Mutations in a nanobody designed against SufE

The target is the bacterial Fe-S metabolism protein SufE: METVNERIDQIVEEFVDLDGREKLELLLDFANRLPPLSADYLAKKENEDRRVHECQTSVFLWPEITDGSMQLVAEVAEEAPTVKGFVAILSEAVASRPQTEAQELPDDLLEKMGLADVLGMLRSRGLRAIVSRVRRELIDAE

The starting nanobody, numbered sequentially along its chain, is: EVQLVESGGGLVQAGGSLRLSCVASGITLEDSYLAWYRQPPGNERDWVATIYRDNTNYADSVKGRFTVSRDNAKNTLYLQMNSLEPEDTATYYCWDDFKDIWGQGTLVTVSS

In silico complex, binder last:
């Protein structure tokens, strides 16, 4: 099974040689991979404060550990595919990996993918906040 | 600097039509993922329509009545609104997803 670091390296390789337009199109394709919330998480959404308040876009995150394995469940506004695509990448990167690999998720993922110059300052700030939140919560989870 | 400026709002009777414009500077709209949103008085912003390249999507509440389009030569996004209803009363905003940039909005009031 690929580690978080190996998955991240593969994703970065997919992006690094693309031009800005191609990077954005690939990011939009990833948006289609994020599954909708199950009924259980819809109920949690109503009863838990899981919104990322740093983002103007509606983003809800559940970074969780189950039997020592990581999972990122998320909901992103349907019509904000840049954020949705990025969250889908994070979810796939950590899926089913041991909690000890949470530290392999880089704080500078956006920069490694070359997205910071393409997306603009406000969008980039929001995505960095999402990475930092997911990384910290997975590291700190019981 | 990227700017989006909406115009074309105003007062219209139910059943009427309006066309909104969003003029962009500092970005090329042809390459952008663009949307119209609206904020009814006292409510949150609601998605209305999206255009990316040749693909458009619409909220169910406006399908068949509203049409989004783009004039690449003028770097302008349009929203054609037909068969307007009082429930369409809102401030309308254009938005660029890639840059997370909003316009200042244009008010549309639909009277009964």
């Amino acid at each position: 099974m690929e580690t978080v670091n190996e998955r991240i390296d593969q994703i970065v390789e997919e992006f690094v040689d693309l031009d800005g337009r191609e990077k954005l199109e690939l990011l939009l394709d990833f948006a289609n991979r994020l599954p909708p919330l199950s009924a259980d998480y819809l109920a949690k959404k109503e009863n838990e404060d899981r919104r990322v308040h740093e983002c103007q876009t509606s983003v809800f995150l559940w970074p969780e550990i189950t039997d020592g394995s990581m999972q990122l469940v998320a909901e992103v506004a349907e019509e904000a595919p840049t954020v949705k695509g990025f969250v889908a990448i994070l979810s796939e990167a950590v899926a089913s990996r041991p909690q000890t690999e949470a530290q392999e998720l880089p704080d500078d993922l956006l920069e490694k993918m070359g997205l910071a110059d393409v997306l603009g300052m406000l969008r980039s700030r929001g995505l960095r906040a999402i990475v930092s939140r997911v990384r910290r919560e997975l590291i700190d989870a019981e | 600097e990227v700017q989006l400026v909406e115009s074309g709002g105003g007062l219209v009777q139910a059943g009427g039509s309006l066309r909104l414009s969003c003029v962009a500077s500092g970005i090329t709209l042809e390459d952008s993922y663009l949307a119209w949103y609206r904020q009814p008085p006292g409510n949150e912003r609601d998605w209305v329509a999206t255009i990316y390249r040749d693909n458009t999507n619409y909220a169910d509440s406006v399908k068949g009545r509203f049409t989004v389009s783009r004039d690449n030569a003028k770097n302008t996004l349009y929203l054609q609104m037909n068969s307007l209803e009082p429930e369409d009363t809102a401030t309308y905003y254009c938005w660029d997803d890639f840059k997370d940039i909003w316009g200042q909005g244009t008010l549309v009031t639909v009277s009964s």

All structures are computed, and every binding outcome is a prediction drawn from a modeled interface, not a measurement.

The first round changes lysine 99 to glutamine in the binder's CDR3 loop, and predicted affinity increases relative to the starting design. Lys99 hydrogen bonds to the backbone of target Val118, whereas Gln99 makes a main-chain hydrogen bond with the backbone of target Arg123. Binder Trp102 also comes to rest against target Gln56. Removing a positive charge near Arg123 may help the loop settle. This variant becomes the parent sequence.

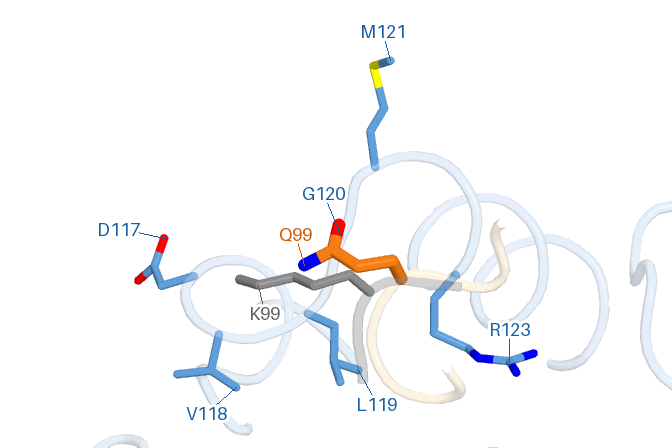
Lysine 99 to glutamine near target Val118 and Arg123, with the old side chain in gray, the new one in orange and target residues in blue. Only one of the repeated predictions is pictured each time, with dashes for its possible hydrogen bonds; the text follows the consensus of the predictions, so the two can differ.

Engineered into the parent sequence, aspartate 100 to glutamine is predicted to loosen binding greatly. Asp100, also in CDR3, lies against target Arg123 and forms a salt bridge with it. The variant cannot be placed reliably on the target, which suggests that a neutral amide is a poor substitute for the charge.

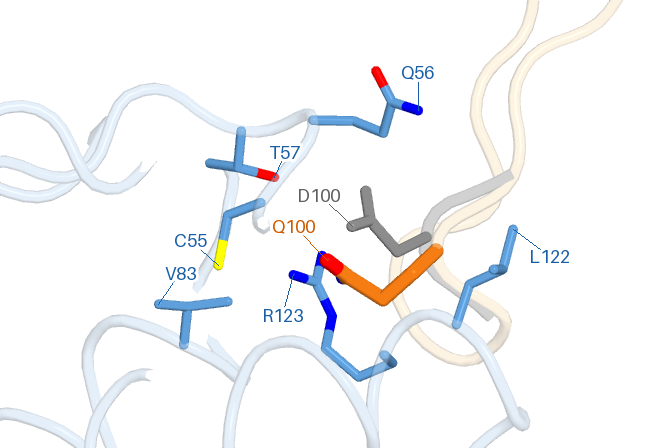
Aspartate 100 to glutamine, overlaid on the parent's pose, near target Leu122 and Arg123.

The next round combines tyrosine 33 to isoleucine in CDR1 with tyrosine 52 to asparagine and arginine 53 to threonine in CDR2. The prediction is much weaker binding. In the parent, Tyr33 touches target Pro81, and Tyr52 rests on target Glu25 and Leu28 while hydrogen bonding to Glu25. Arg53 forms a salt bridge with that glutamate, despite lying against the like-charged target Arg21. The variant has no dependable binding mode, and the loss cannot be assigned to any one mutation.

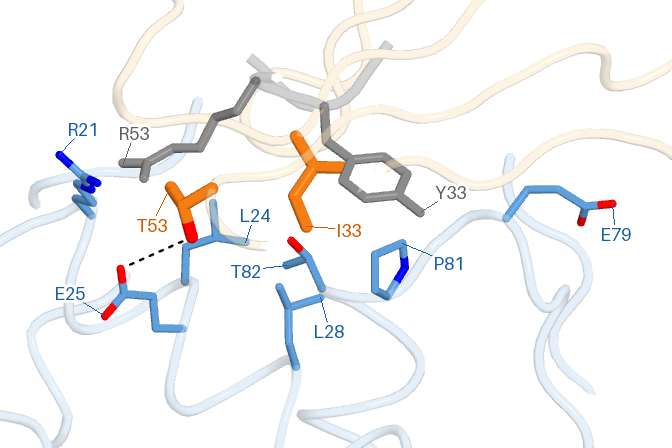
Tyrosine 33 to isoleucine and arginine 53 to threonine, with target Arg21, Glu25, Leu28 and Pro81.

With aspartate 100 to tyrosine, binding is expected to fall far below that of the parent sequence. A tyrosine ring can stack against arginine, but it cannot reproduce the salt bridge to target Arg123, and the modeled complex becomes uncertain.

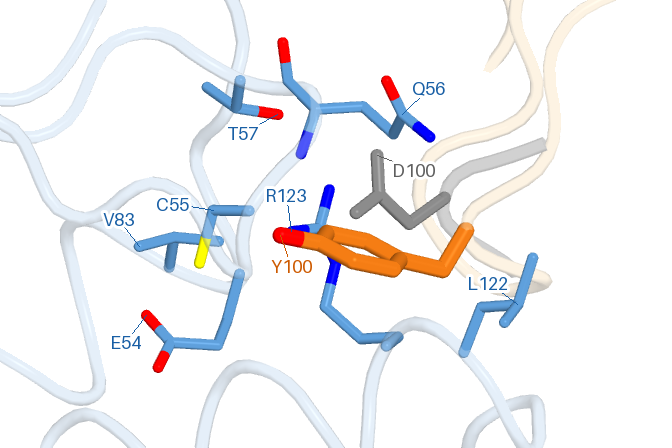
Aspartate 100 to tyrosine, overlaid on the parent's pose, near target Gln56 and Arg123.

Under aspartate 100 to tryptophan, computed affinity drops steeply. No trustworthy arrangement emerges, so a larger aromatic surface apparently does not compensate for losing the charge pair with target Arg123.

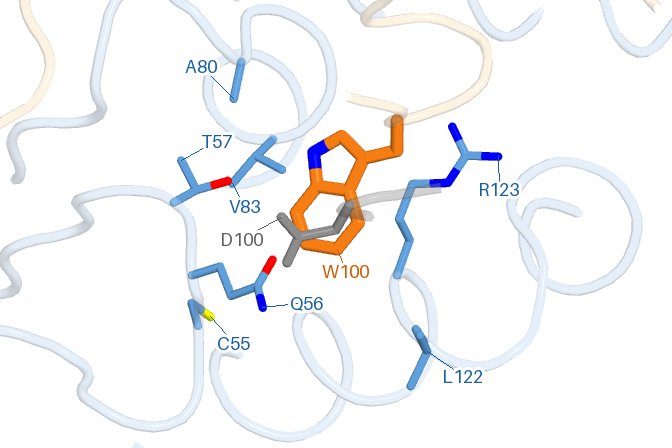
Aspartate 100 to tryptophan beside target Val83, Leu122 and Arg123.

The variant carrying tyrosine 33 to aspartate has greatly decreased predicted affinity. Its position on the target is unresolved. The mutation replaces the ring that meets target Pro81 with a short, charged group, which is probably ill suited to proline's nonpolar surface.

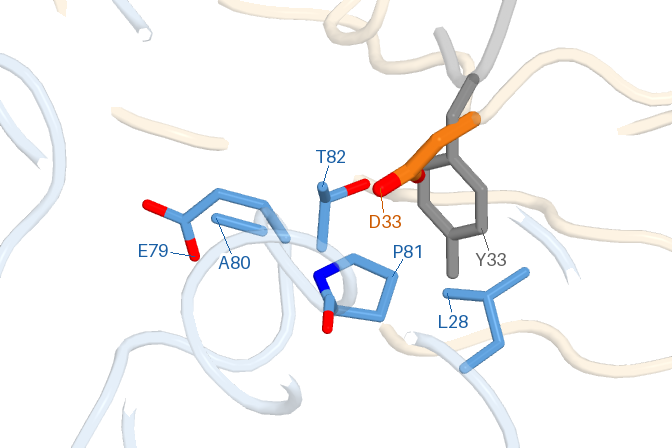
Tyrosine 33 to aspartate near target Leu28, Glu79 and Pro81.

Introduced into the parent sequence, glutamine 99 to arginine loosens modeled binding markedly. Gln99 bonds to target Arg123 through backbone atoms that arginine also has, so that contact does not explain why the variant lacks a reliable fit. Repulsion from Arg123 would be consistent with glutamine outperforming both basic residues, although the original lysine is tolerated much better than arginine.

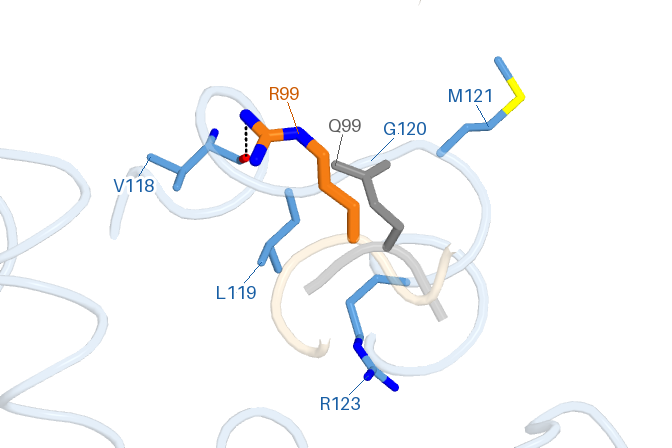
Glutamine 99 to arginine beside target Val118, Gly120 and Arg123.

Aspartate 100 to leucine is predicted to leave the binder holding the target much less tightly. Leucine is close to aspartate in shape but has no charge to offer target Arg123. The complex is again poorly defined, pointing to charge as the important property.

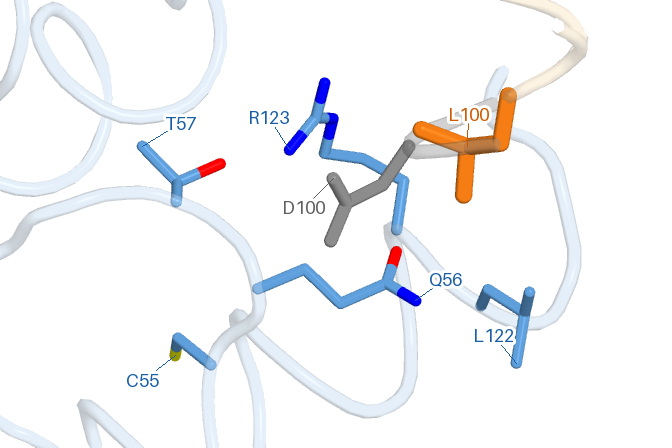
Aspartate 100 to leucine near target Leu122 and Arg123.

When aspartate 97 to proline, phenylalanine 98 to tyrosine and aspartate 100 to isoleucine are made together in CDR3, binding is expected to decrease sharply. Asp97 sits against target Ala80, Pro81 and Thr82 and hydrogen bonds to both the side chain and backbone of Thr82. It also engages target Arg123 through a salt bridge and a backbone hydrogen bond. Phe98 touches target Leu24 and pairs its backbone with that of target Gly120. The variant yields no credible complex, plausibly because both acidic partners of Arg123 are gone, though the individual effects cannot be separated.

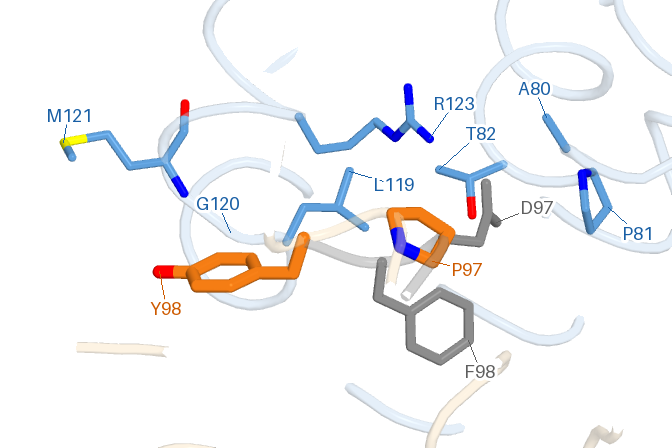
Phenylalanine 98 to tyrosine and aspartate 97 to proline, overlaid on the parent's pose, with target Thr82, Gly120 and Arg123.

Under tyrosine 33 to serine, tyrosine 52 to glutamate and aspartate 100 to arginine, predicted affinity goes down a long way. The mutations remove the ring at target Pro81 and put like charges where the parent meets target Glu25 and Arg123. Any of these could contribute, and no dependable geometry is available to distinguish them.

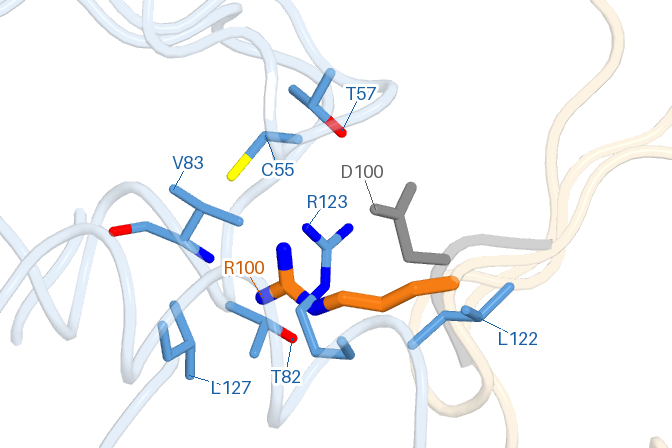
Aspartate 100 to arginine, overlaid on the parent's pose, near target Val83, Leu122 and Arg123.

A variant combining tyrosine 33 to leucine, phenylalanine 98 to glutamate and isoleucine 101 to phenylalanine has far lower computed affinity than the parent sequence. It gives up the rings that meet target Pro81 and Leu24, and enlarges a CDR3 residue that only grazes target Leu122. Its placement is uncertain. Losing the rings is a possible cause, but no mutation is isolated.

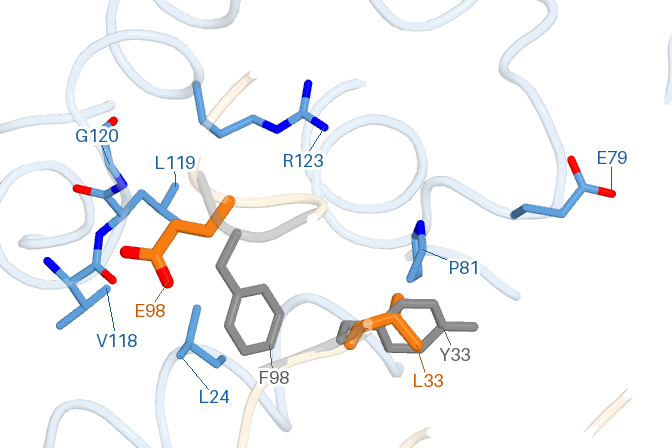
Phenylalanine 98 to glutamate and tyrosine 33 to leucine, overlaid on the parent's pose, with target Leu24 and Pro81.

Built into the parent sequence, tyrosine 33 to methionine is predicted to weaken binding severely. Methionine is nonpolar but flexible, and the variant finds no convincing fit. Taken with the aspartate result, this suggests that target Pro81 favors a flat aromatic partner and that hydrophobicity alone is insufficient.

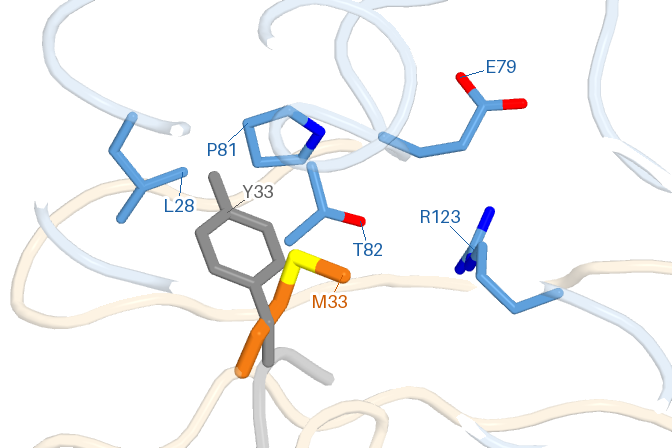
Tyrosine 33 to methionine near target Leu28 and Pro81.

Tyrosine 52 to leucine probably leaves the binder attached less tightly, according to the prediction. Leu52 touches target Leu24 in place of tyrosine's contacts with target Glu25 and Leu28, and it cannot form the hydrogen bond to Glu25. Elsewhere, binder Asp97 loses contact with target Ala80, and binder Trp102 with target Gln56. Nonpolar bulk seems to replace only part of what tyrosine supplies.

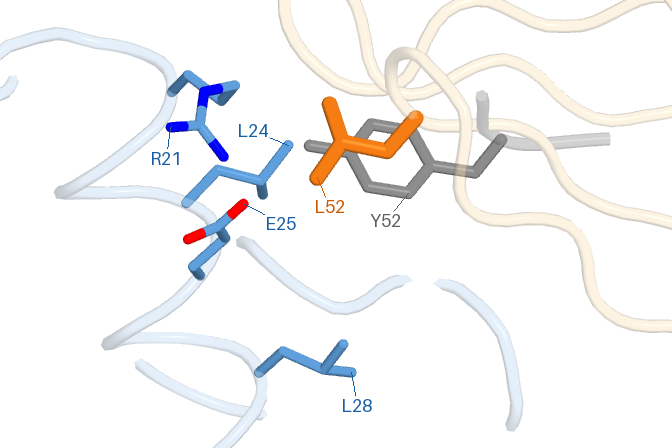
Tyrosine 52 to leucine with target Leu24, Glu25 and Leu28.

With aspartate 97 to threonine, binding is expected to fall well short of the parent's. Threonine can hydrogen bond, but it is neutral and branched, and the variant has no reliable orientation. The likely reason is that it cannot bridge target Thr82 and Arg123 as a carboxylate does.

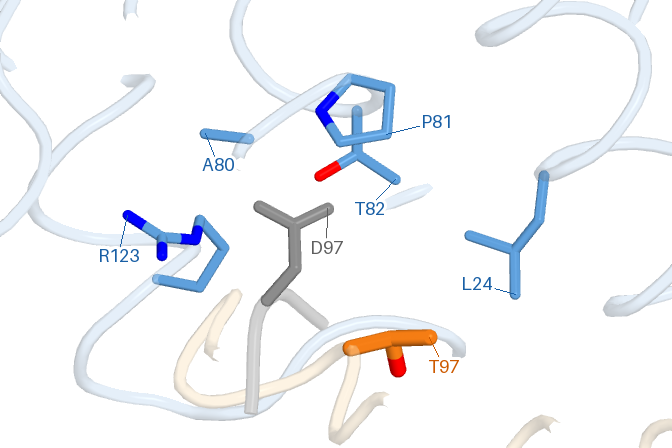
Aspartate 97 to threonine near target Pro81, Thr82 and Arg123.

Under asparagine 55 to lysine and threonine 56 to isoleucine in CDR2, together with aspartate 97 to glutamate, predicted affinity goes up. Binder positions 55 and 56 make no persistent target contact before or after. Glu97 retains the contacts of Asp97, including the hydrogen bonds to target Thr82 and the salt bridge with target Arg123. Binder Phe98 gains contact with Thr82, while binder Trp102 loses contact with target Gln56. The longer acid may fit better, but its share of the gain is unknown. All three mutations enter the parent sequence.

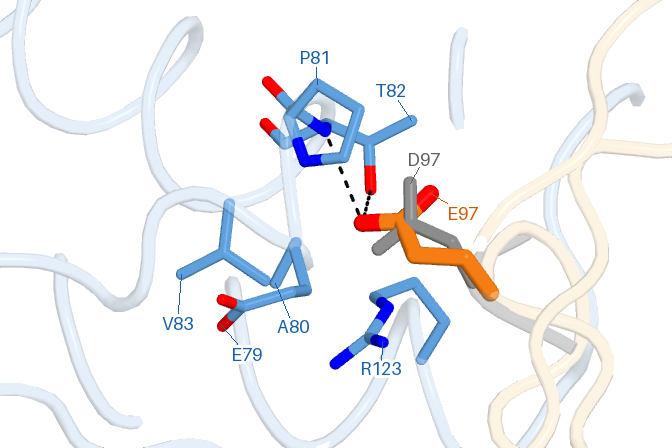
Aspartate 97 to glutamate with target Ala80, Pro81, Thr82 and Arg123.

The variant with asparagine 57 to lysine in CDR2 shows increased computed affinity relative to this new parent. Neither residue touches the target consistently, so direct contacts do not explain the gain. The mutation is carried forward.

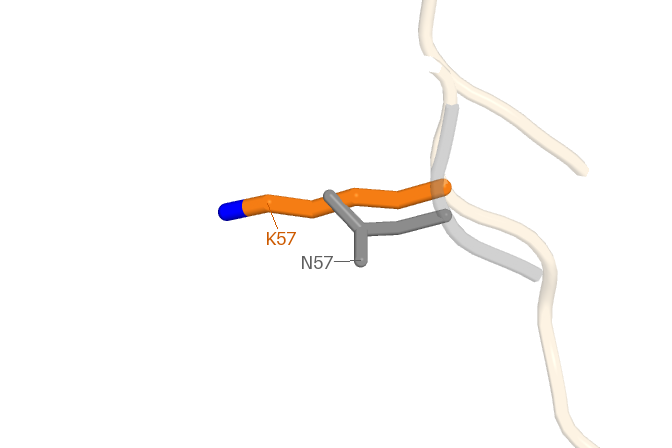
Asparagine 57 to lysine, with no target residue close enough to be drawn.

Engineered into the updated parent sequence, tyrosine 52 to asparagine greatly loosens predicted binding. Asn52 hydrogen bonds to target Arg21 instead of engaging target Glu25 and Leu28. Binder Asp31 and Phe98 also gain contacts with Arg21, but binder Arg53 loses its salt bridge with Glu25. The new interactions appear to be a poor exchange for the hold on Glu25 and Leu28.

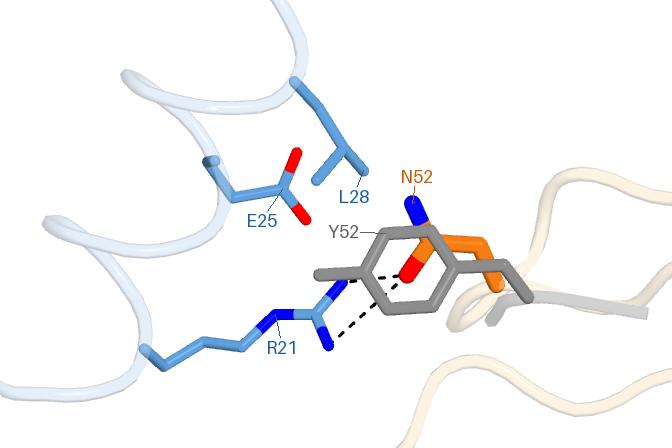
Tyrosine 52 to asparagine with target Arg21, Glu25 and Leu28.

Aspartate 31 to glutamate in CDR1, tyrosine 52 to aspartate and phenylalanine 98 to serine are together predicted to leave binding much weaker. Asp31 has no lasting target contact in the parent. The other mutations put an acid near target Glu25 and remove the ring touching target Leu24 and Thr82. The complex cannot be modeled with confidence, and the contributions remain unresolved.

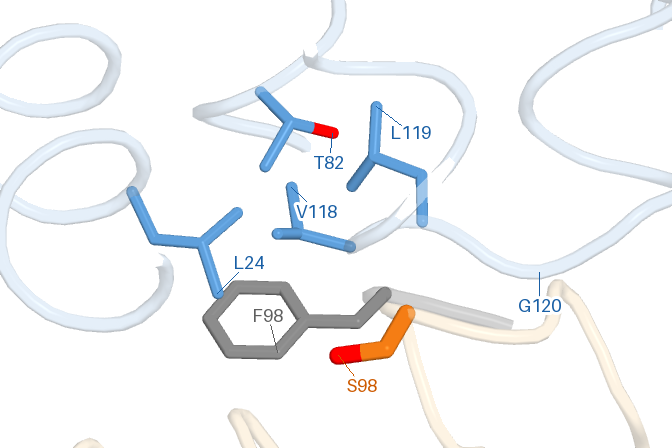
Phenylalanine 98 to serine, overlaid on the parent's pose, near target Leu24, Thr82 and Gly120.

The best design carries Lys55, Ile56, Lys57, Glu97 and Gln99. It has a confidently modeled interface and is predicted to bind far better than the starting nanobody. Its sequence is: EVQLVESGGGLVQAGGSLRLSCVASGITLEDSYLAWYRQPPGNERDWVATIYRDKIKYADSVKGRFTVSRDNAKNTLYLQMNSLEPEDTATYYCWDEFQDIWGQGTLVTVSS

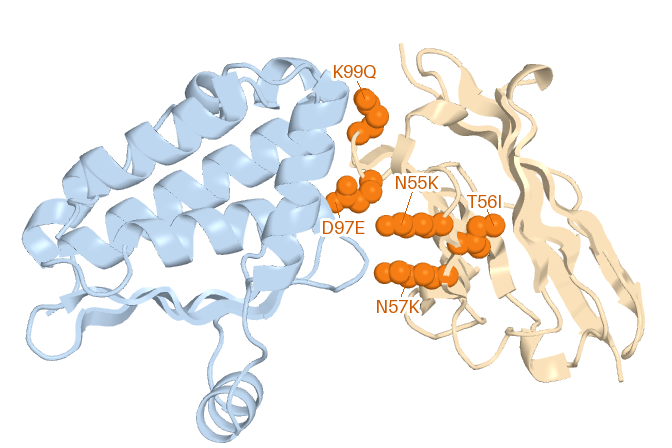
The final complex, with the target in pale blue, the binder in pale orange and side chains that differ from the start as orange spheres.

The predictions favor a binder that meets target Arg123 with acidic side chains at positions 97 and 100, the former also hydrogen bonding to target Thr82. They favor Tyr33 against target Pro81 and Leu28, Tyr52 against target Glu25 and Leu28, and glutamine over a basic residue at position 99. The final model also uses Phe98 against target Leu24 and Thr82 and Arg53 opposite target Glu25, though neither is mutated alone. Binder Trp47 and Trp95 at target Glu79, and Trp102, which hydrogen bonds to target Gln56, are untested. Binder positions 55 to 57 accept change without making steady contacts. On these predictions, the changes to avoid are neutralizing either acid, placing arginine at position 99, and replacing either tyrosine with a nonaromatic residue.